# Reading a minibinder interface on bacterial ACR

The target is the bacterial protein ACR: MLPKNSAVSRCINLSGERVIAERVRTARSFFSRLKGLLGTDSLPKGEGLLIAPCQSIHMFGMRYAIDVIFFDKELAVIGLVQAIPPGKTSKLYGKAIGCVELPEGTIAEVGIALGDRLQFQALS

The starting design is an 81-residue minibinder: GVYREEFKEIGGSIYLFVYFLNGELVSKFRLKKSATEKDLERVKEIHRKFKRGEEFSEEELEFFDEHMEEVYRNPRYSVHF

Predicted starting complex, target first:
């Protein structure tokens, strides 16, 4: 079950029991998804943005590069996009139900691979 | 901006169309039949807040989604600003 709009969660890579991000905000409503990370100068280490539904992303109007992981209905990682720069778009991941936008370098630092399983843990 | 949005009445239904500036359709919403004229006015105000770059409450974000039905979503551009 994915977090509800505006919920904050910890994102875990269950395949390696590694924390991907300590504080992931959730964009489920239309305008939340449309806004995304716009208007910000950085995405701090340990933070992230879960966007669902989402099958691809664009970086128009962004000010910095990010990492993006796409996942399917079983929360398996099916797409890895490292350091996508402002002004670019990702490819389309037809089976994705959502993505997590992360600070540039997170994929390599955590060791996230295709087929890894994600968990979103609500913060109380 | 990155997007251009417009409300249109088509066949007695009210729609919100969202495009990239290059003209490509990102999403299309239809006002739900249950929505009142007052609901529509509020949906339009929330849209104007988005255009102005203003902050939203969670209630405002939910209000839009509760009264507008997404009838098209471009899978190529799942939205992200």
């Amino acid at each position: 079950m994915l977090p509800k709009n505006s919920a904050v969660s910890r994102c875990i890579n269950l395949s390696g029991e590694r924390v991907i991000a300590e504080r992931v905000r959730t964009a489920r409503s239309f305008f939340s998804r449309l806004k995304g990370l716009l208007g910000t100068d950085s995405l701090p280490k340990g933070e992230g943005l879960l966007i669902a539904p989402c099958q691809s992303i664009h970086m128009f109007g962004m000010r910095y590069a990010i990492d993006v992981i796409f996942f399917d209905k079983e929360l398996a990682v099916i797409g890895l996009v490292q350091a996508i720069p402002p002004g670019k778009t990702s490819k389309l991941y037809g089976k994705a139900i959502g993505c997590v936008e992360l600070p540039e370098g997170t994929i390599a630092e955590v060791g996230i691979a295709l087929g890894d399983r994600l968990q979103f843990q609500a913060l109380s | 901006g990155v997007y251009r949005e417009e409300f249109k009445e088509i066949g007695g239904s009210i729609y919100l169309f969202v495009y990239f500036l290059n003209g490509e359709l990102v999403s299309k919403f239809r006002l739900k039949k249950s929505a009142t004229e007052k609901d529509l006015e509020r949906v339009k105000e929330i849209h104007r807040k988005f255009k102005r770059g203003e902050e939203f409450s969670e209630e405002e974000l939910e209000f839009f989604d509760e009264h507008m039905e997404e009838v098209y979503r471009n899978p190529r551009y799942s939205v992200h600003f």

The site includes a helical stretch of the target bearing Phe30, Phe31 and Leu34, and a loop bearing His58 and Phe60. Every structure and outcome here is computed, and nothing is measured. Each variant is compared with the reference, the best design so far, and its swaps are kept only if it ranks higher.

## H47V

Binder His47, in the first helix, rests against target Phe31. What does valine do there?

The swap is predicted to be harmless, leaving the reference unchanged. Val47 makes no lasting target contact, which suggests that the histidine contributes little.

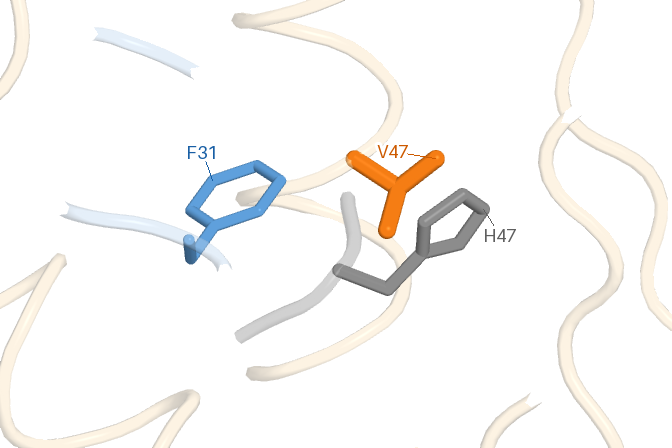
H47V beside target Phe31, with the old side chain gray, the new one orange and target residues blue. Only one of the repeated predictions is pictured each time, with dashes for its possible hydrogen bonds; the text goes by what most predictions agree on, which may be fewer bonds.

## F20N

On the binder's second strand, Phe20 lies against target His58 and Phe60. How does asparagine compare?

It ranks lower, and the complex cannot be modelled with confidence. A small polar amide is probably a poor cover for these rings.

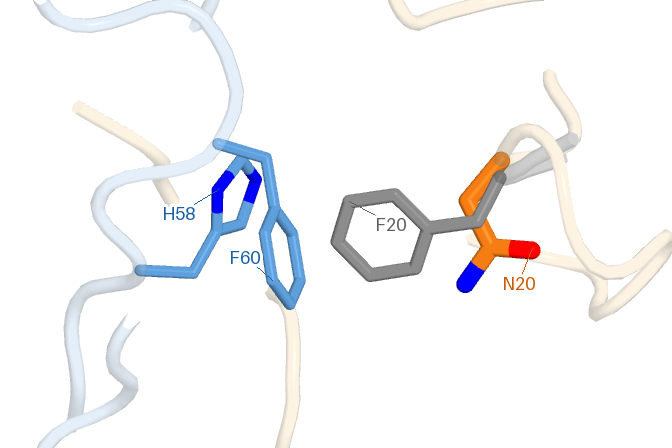
F20N with target His58 and Phe60.

## Y3H and V79Y

Binder Tyr3 touches target Leu34 and hydrogen-bonds to His58, while binder Val79, in the tail, meets target Phe30, Arg33 and Leu34. What if they become histidine and tyrosine?

The pair is predicted to diminish binding. No reliable placement emerges, so either the shorter reach at 3 or the added bulk at 79 could be responsible.

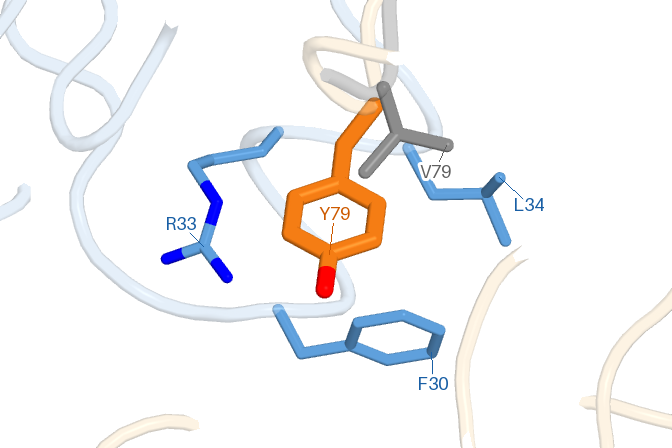
V79Y with target Phe30, Arg33 and Leu34.

## V2I and S27G

Binder Val2 touches target Phe60, and binder Ser27, on the third strand, touches target Phe30. What follows from isoleucine and glycine?

This variant ranks lower, and its docking is uncertain. Glycine may loosen the strand, though the two effects cannot be separated.

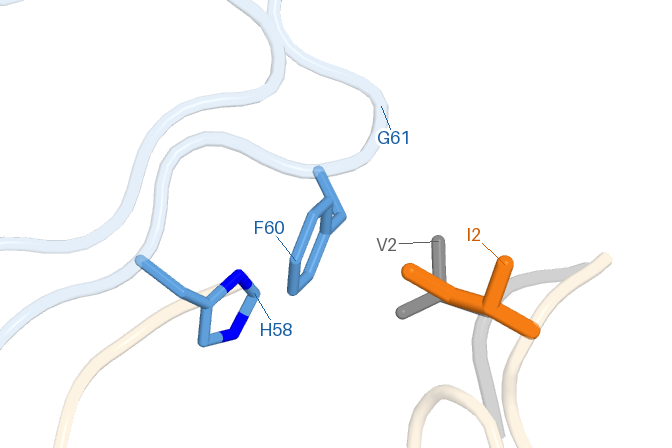
V2I near target His58, Phe60 and Gly61.

## F20L and F56L

Binder Phe20 covers target His58 and Phe60, while the binder's loop residue Phe56 meets target Phe31. How do two leucines fare?

They are predicted to boost binding, and this variant becomes the reference. Both keep their partners, although binder Glu55 loses its salt bridge to target Lys35 and binder Val79 loses some packing. Leucine may fit more easily at one or both sites while staying hydrophobic.

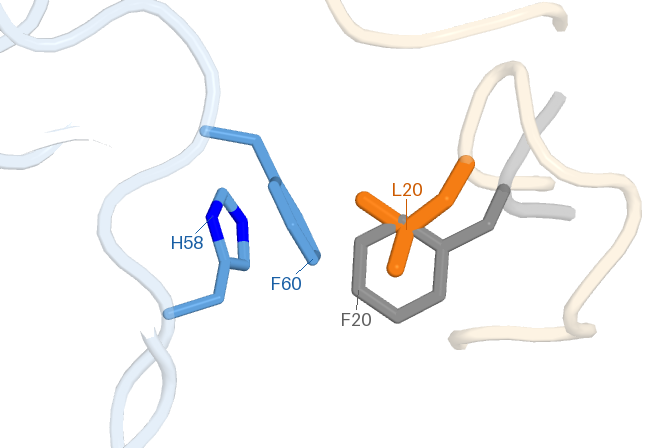
F20L with target His58 and Phe60.

## L61G

Leu61, in the binder's second helix, leans on target Phe31. What happens without its side chain?

The swap is predicted to be harmful. Gly61 only grazes target Ser29, and glycine's flexibility may weaken the helix.

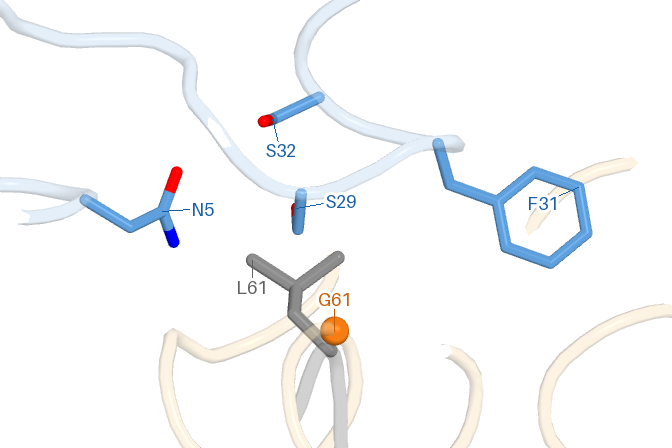
L61G among target Asn5, Ser29, Phe31 and Ser32.

## E58S and D65L

In that helix, binder Glu58 touches target Ser6, while binder Asp65 meets target Ser29 and hydrogen-bonds to the Phe30 backbone. What do serine and leucine bring?

The variant ranks far lower, with no dependable model of the complex. Leucine's side chain cannot make aspartate's hydrogen bond, a plausible cause, though neither swap is tested alone.

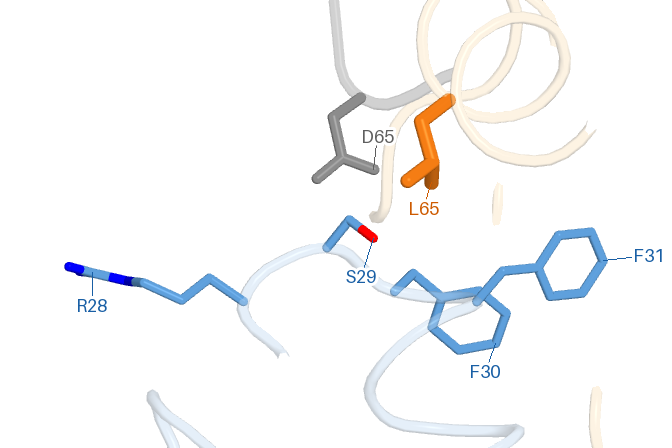
D65L near target Ser29, Phe30 and Phe31.

## F29L

Binder Phe29, on the third strand, sits against target Phe30. How does leucine compare with the ring?

It is predicted to boost binding greatly and joins the reference. Leu29 still meets target Phe30, which now also touches binder Glu70. The smaller side chain may let the target's ring settle in more closely.

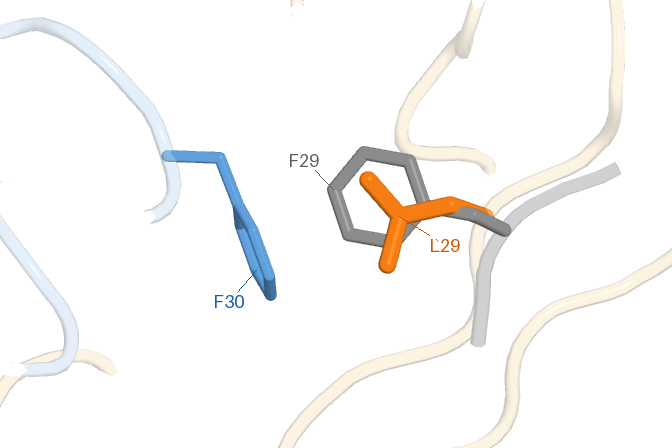
F29L beside target Phe30.

## H47V with the leucines present

Binder His47 still touches target Phe31. What does valine do in this setting?

The variant ranks about level, so histidine stays. This time Val47 reaches target Phe31, suggesting that the position tolerates either residue.

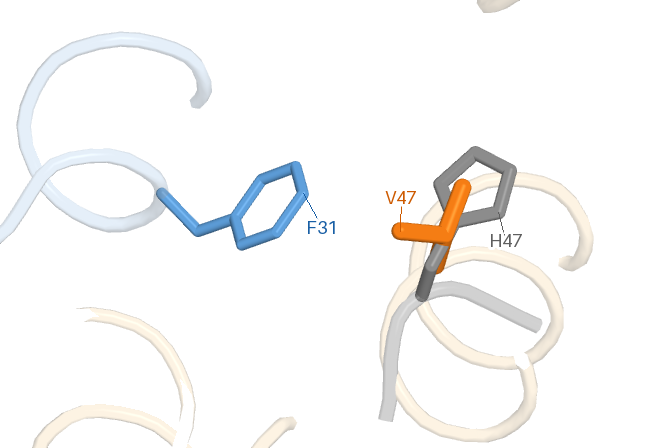
H47V beside target Phe31.

## H80A

In the reference, the binder's tail residue His80 lies against target Lys35. Does trimming it to alanine matter?

The swap is predicted to be harmless but is not kept. Ala80 touches target His58, while binder Tyr3 loses its packing there. The ring at 80 appears dispensable.

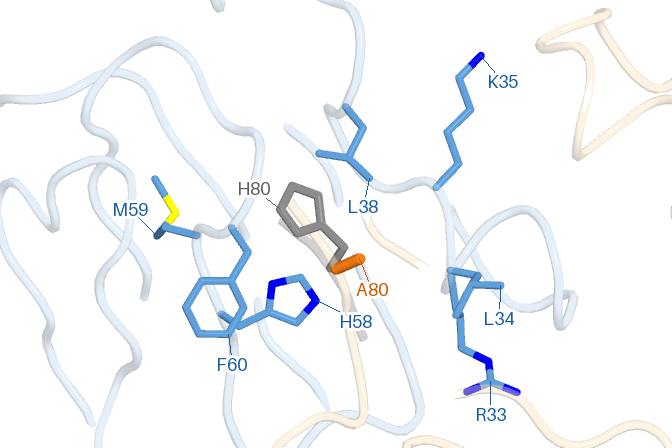
H80A with nearby target residues, including Lys35 and His58.

## L20F

Binder Leu20 contacts target His58 and Phe60. What if phenylalanine returns?

The reversal ranks lower. Phe20 has the same partners, so the contacts do not explain the difference. Still, this single swap shows that the predictions prefer leucine here, perhaps for its shape.

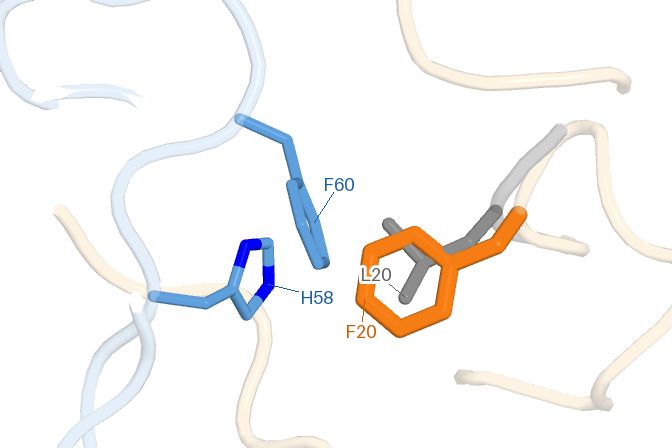
L20F with target His58 and Phe60.

## E58S and L61Q

Binder Glu58 touches target Ser6, and binder Leu61 now only brushes target Asn5, Ser29, Phe31 and Ser32. How do serine and glutamine fare?

Together they are predicted to be harmless, and the reference stands. Ser58 skims target Ser6, while Gln61 hydrogen-bonds to target Asn5 and Ser29. Unlike glycine, glutamine suits a helix. Tolerance of E58S here also points to D65L in the earlier large drop, although Gln61 could be compensating.

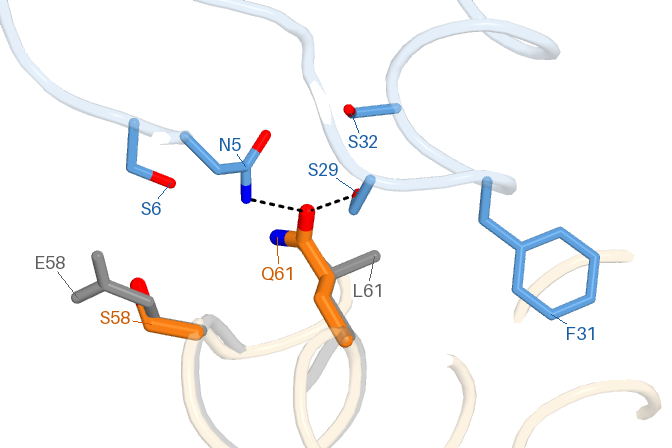
L61Q and E58S near target Asn5, Ser6 and Ser29.

## Y3F and E70K

Binder Tyr3 rests against target Leu34 and His58, hydrogen-bonding to the former's backbone and to the latter. Binder Glu70 touches target Phe30 and forms a salt bridge with Arg33. What comes of removing the hydroxyl and reversing the charge?

The pair is predicted to diminish binding. Phe3 keeps only its packing against target Leu34, and Lys70 finds no stable partner. The lost hydrogen bonds, the lost salt bridge or both probably account for this.

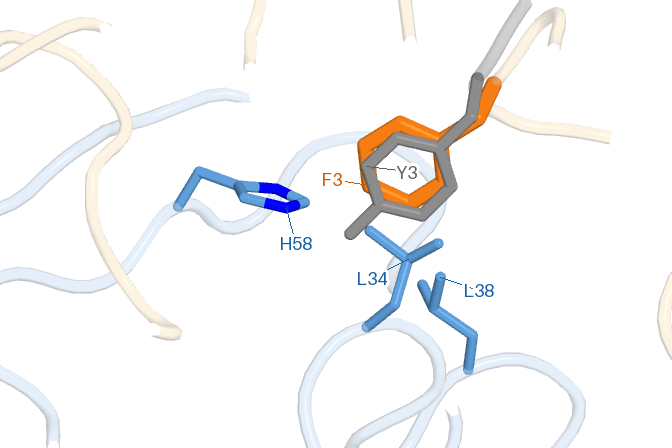
Y3F with target Leu34, Leu38 and His58.

## V2F and F50Y

Binder Val2 meets target Leu38 and Phe60, while Phe50, in the binder's first helix, spans target Phe31, Leu34 and Lys35. What do larger side chains do?

The variant ranks lower. Phe2 trades target Phe60 for Gly61, and Tyr50 loses target Lys35. Either the bulk at 2 or the hydroxyl at 50 may disturb the fit.

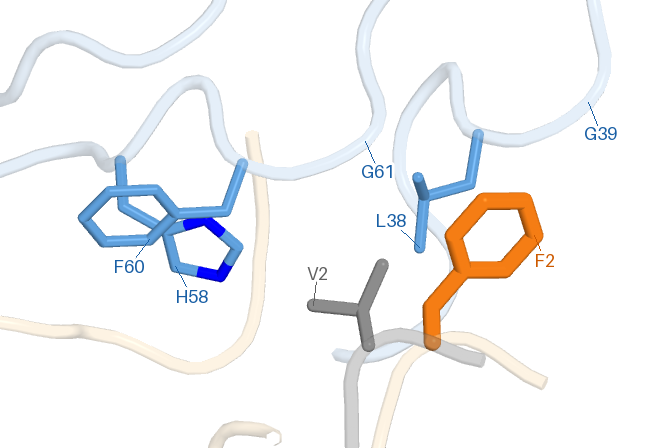
V2F near target Leu38, Phe60 and Gly61.

## F81R

The binder's terminal Phe81 lies against target His58. How does a positive charge fare there?

The variant ranks about the same and is not kept. Arg81 forms a salt bridge with target Glu101, which may simply offset the lost ring contact.

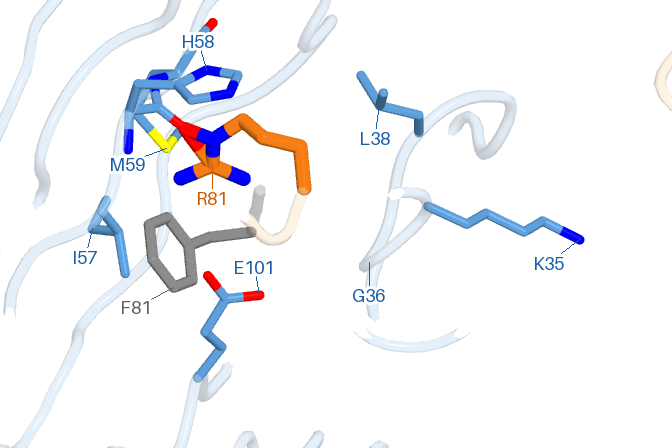
F81R with nearby target residues, including His58 and Glu101.

## E5F and F81Q

Glu5, on the binder's first strand, has no consistent target partner, while binder Phe81 touches target His58. What if they become phenylalanine and glutamine?

The pair is predicted to be helpful, and both swaps are kept. Phe5 reaches target Phe31 and Leu34, whereas Gln81 makes only glancing contacts, including with target Ile51, His58 and Glu101. Covering the hydrophobic helix is a plausible reason, but neither swap is isolated.

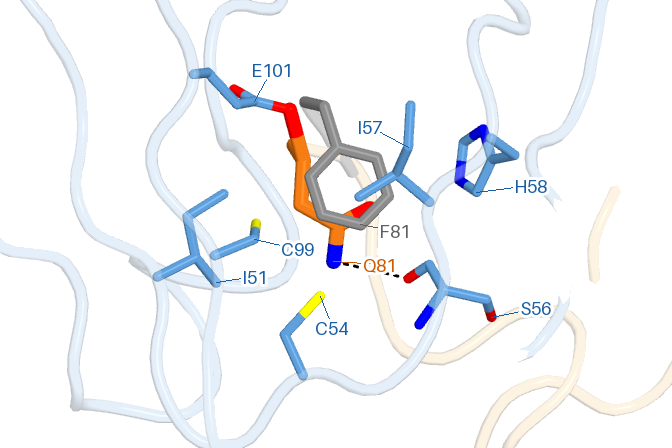
F81Q near target Ile51, His58 and Glu101.

## What the predictions favor

The best design carries E5F, F20L, F29L, F56L and F81Q. It ranks far higher than the start, and its interface is modelled with confidence.

Its sequence is: GVYRFEFKEIGGSIYLFVYLLNGELVSKLRLKKSATEKDLERVKEIHRKFKRGEELSEEELEFFDEHMEEVYRNPRYSVHQ

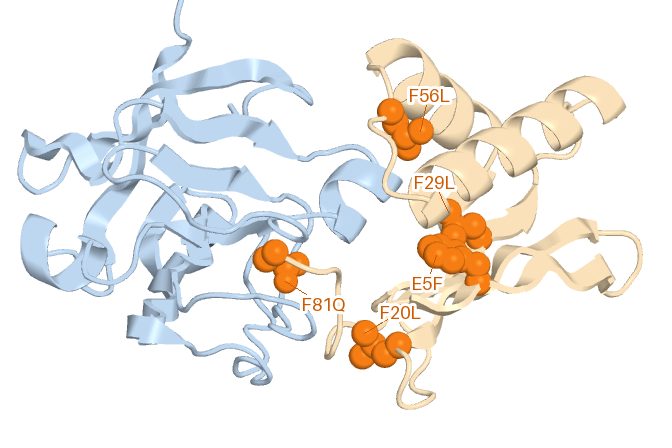
The final complex, with the target pale blue, the binder pale orange and side chains that differ from the start as orange spheres.

The predictions favor a hydrophobic cradle for target Phe30, Phe31 and Leu34, formed by binder Phe5, Val18, Leu29, Ile46, Phe50, Leu56 and Phe64. Binder Val2 and Leu20 cover target Phe60. An aromatic target residue need not have an aromatic partner: leucine outranks phenylalanine at binder position 20 and especially at 29.

Around this core, the favored designs keep polar links from binder Tyr3 to target Leu34 and His58, from binder Asp65 to the target's Phe30 backbone, and from binder Glu70 to target Arg33, though the evidence comes from paired swaps. Binder positions 47, 80 and 81 appear more forgiving. The predictions argue against asparagine at 20, glycine at 61, and combinations that strip away those polar links.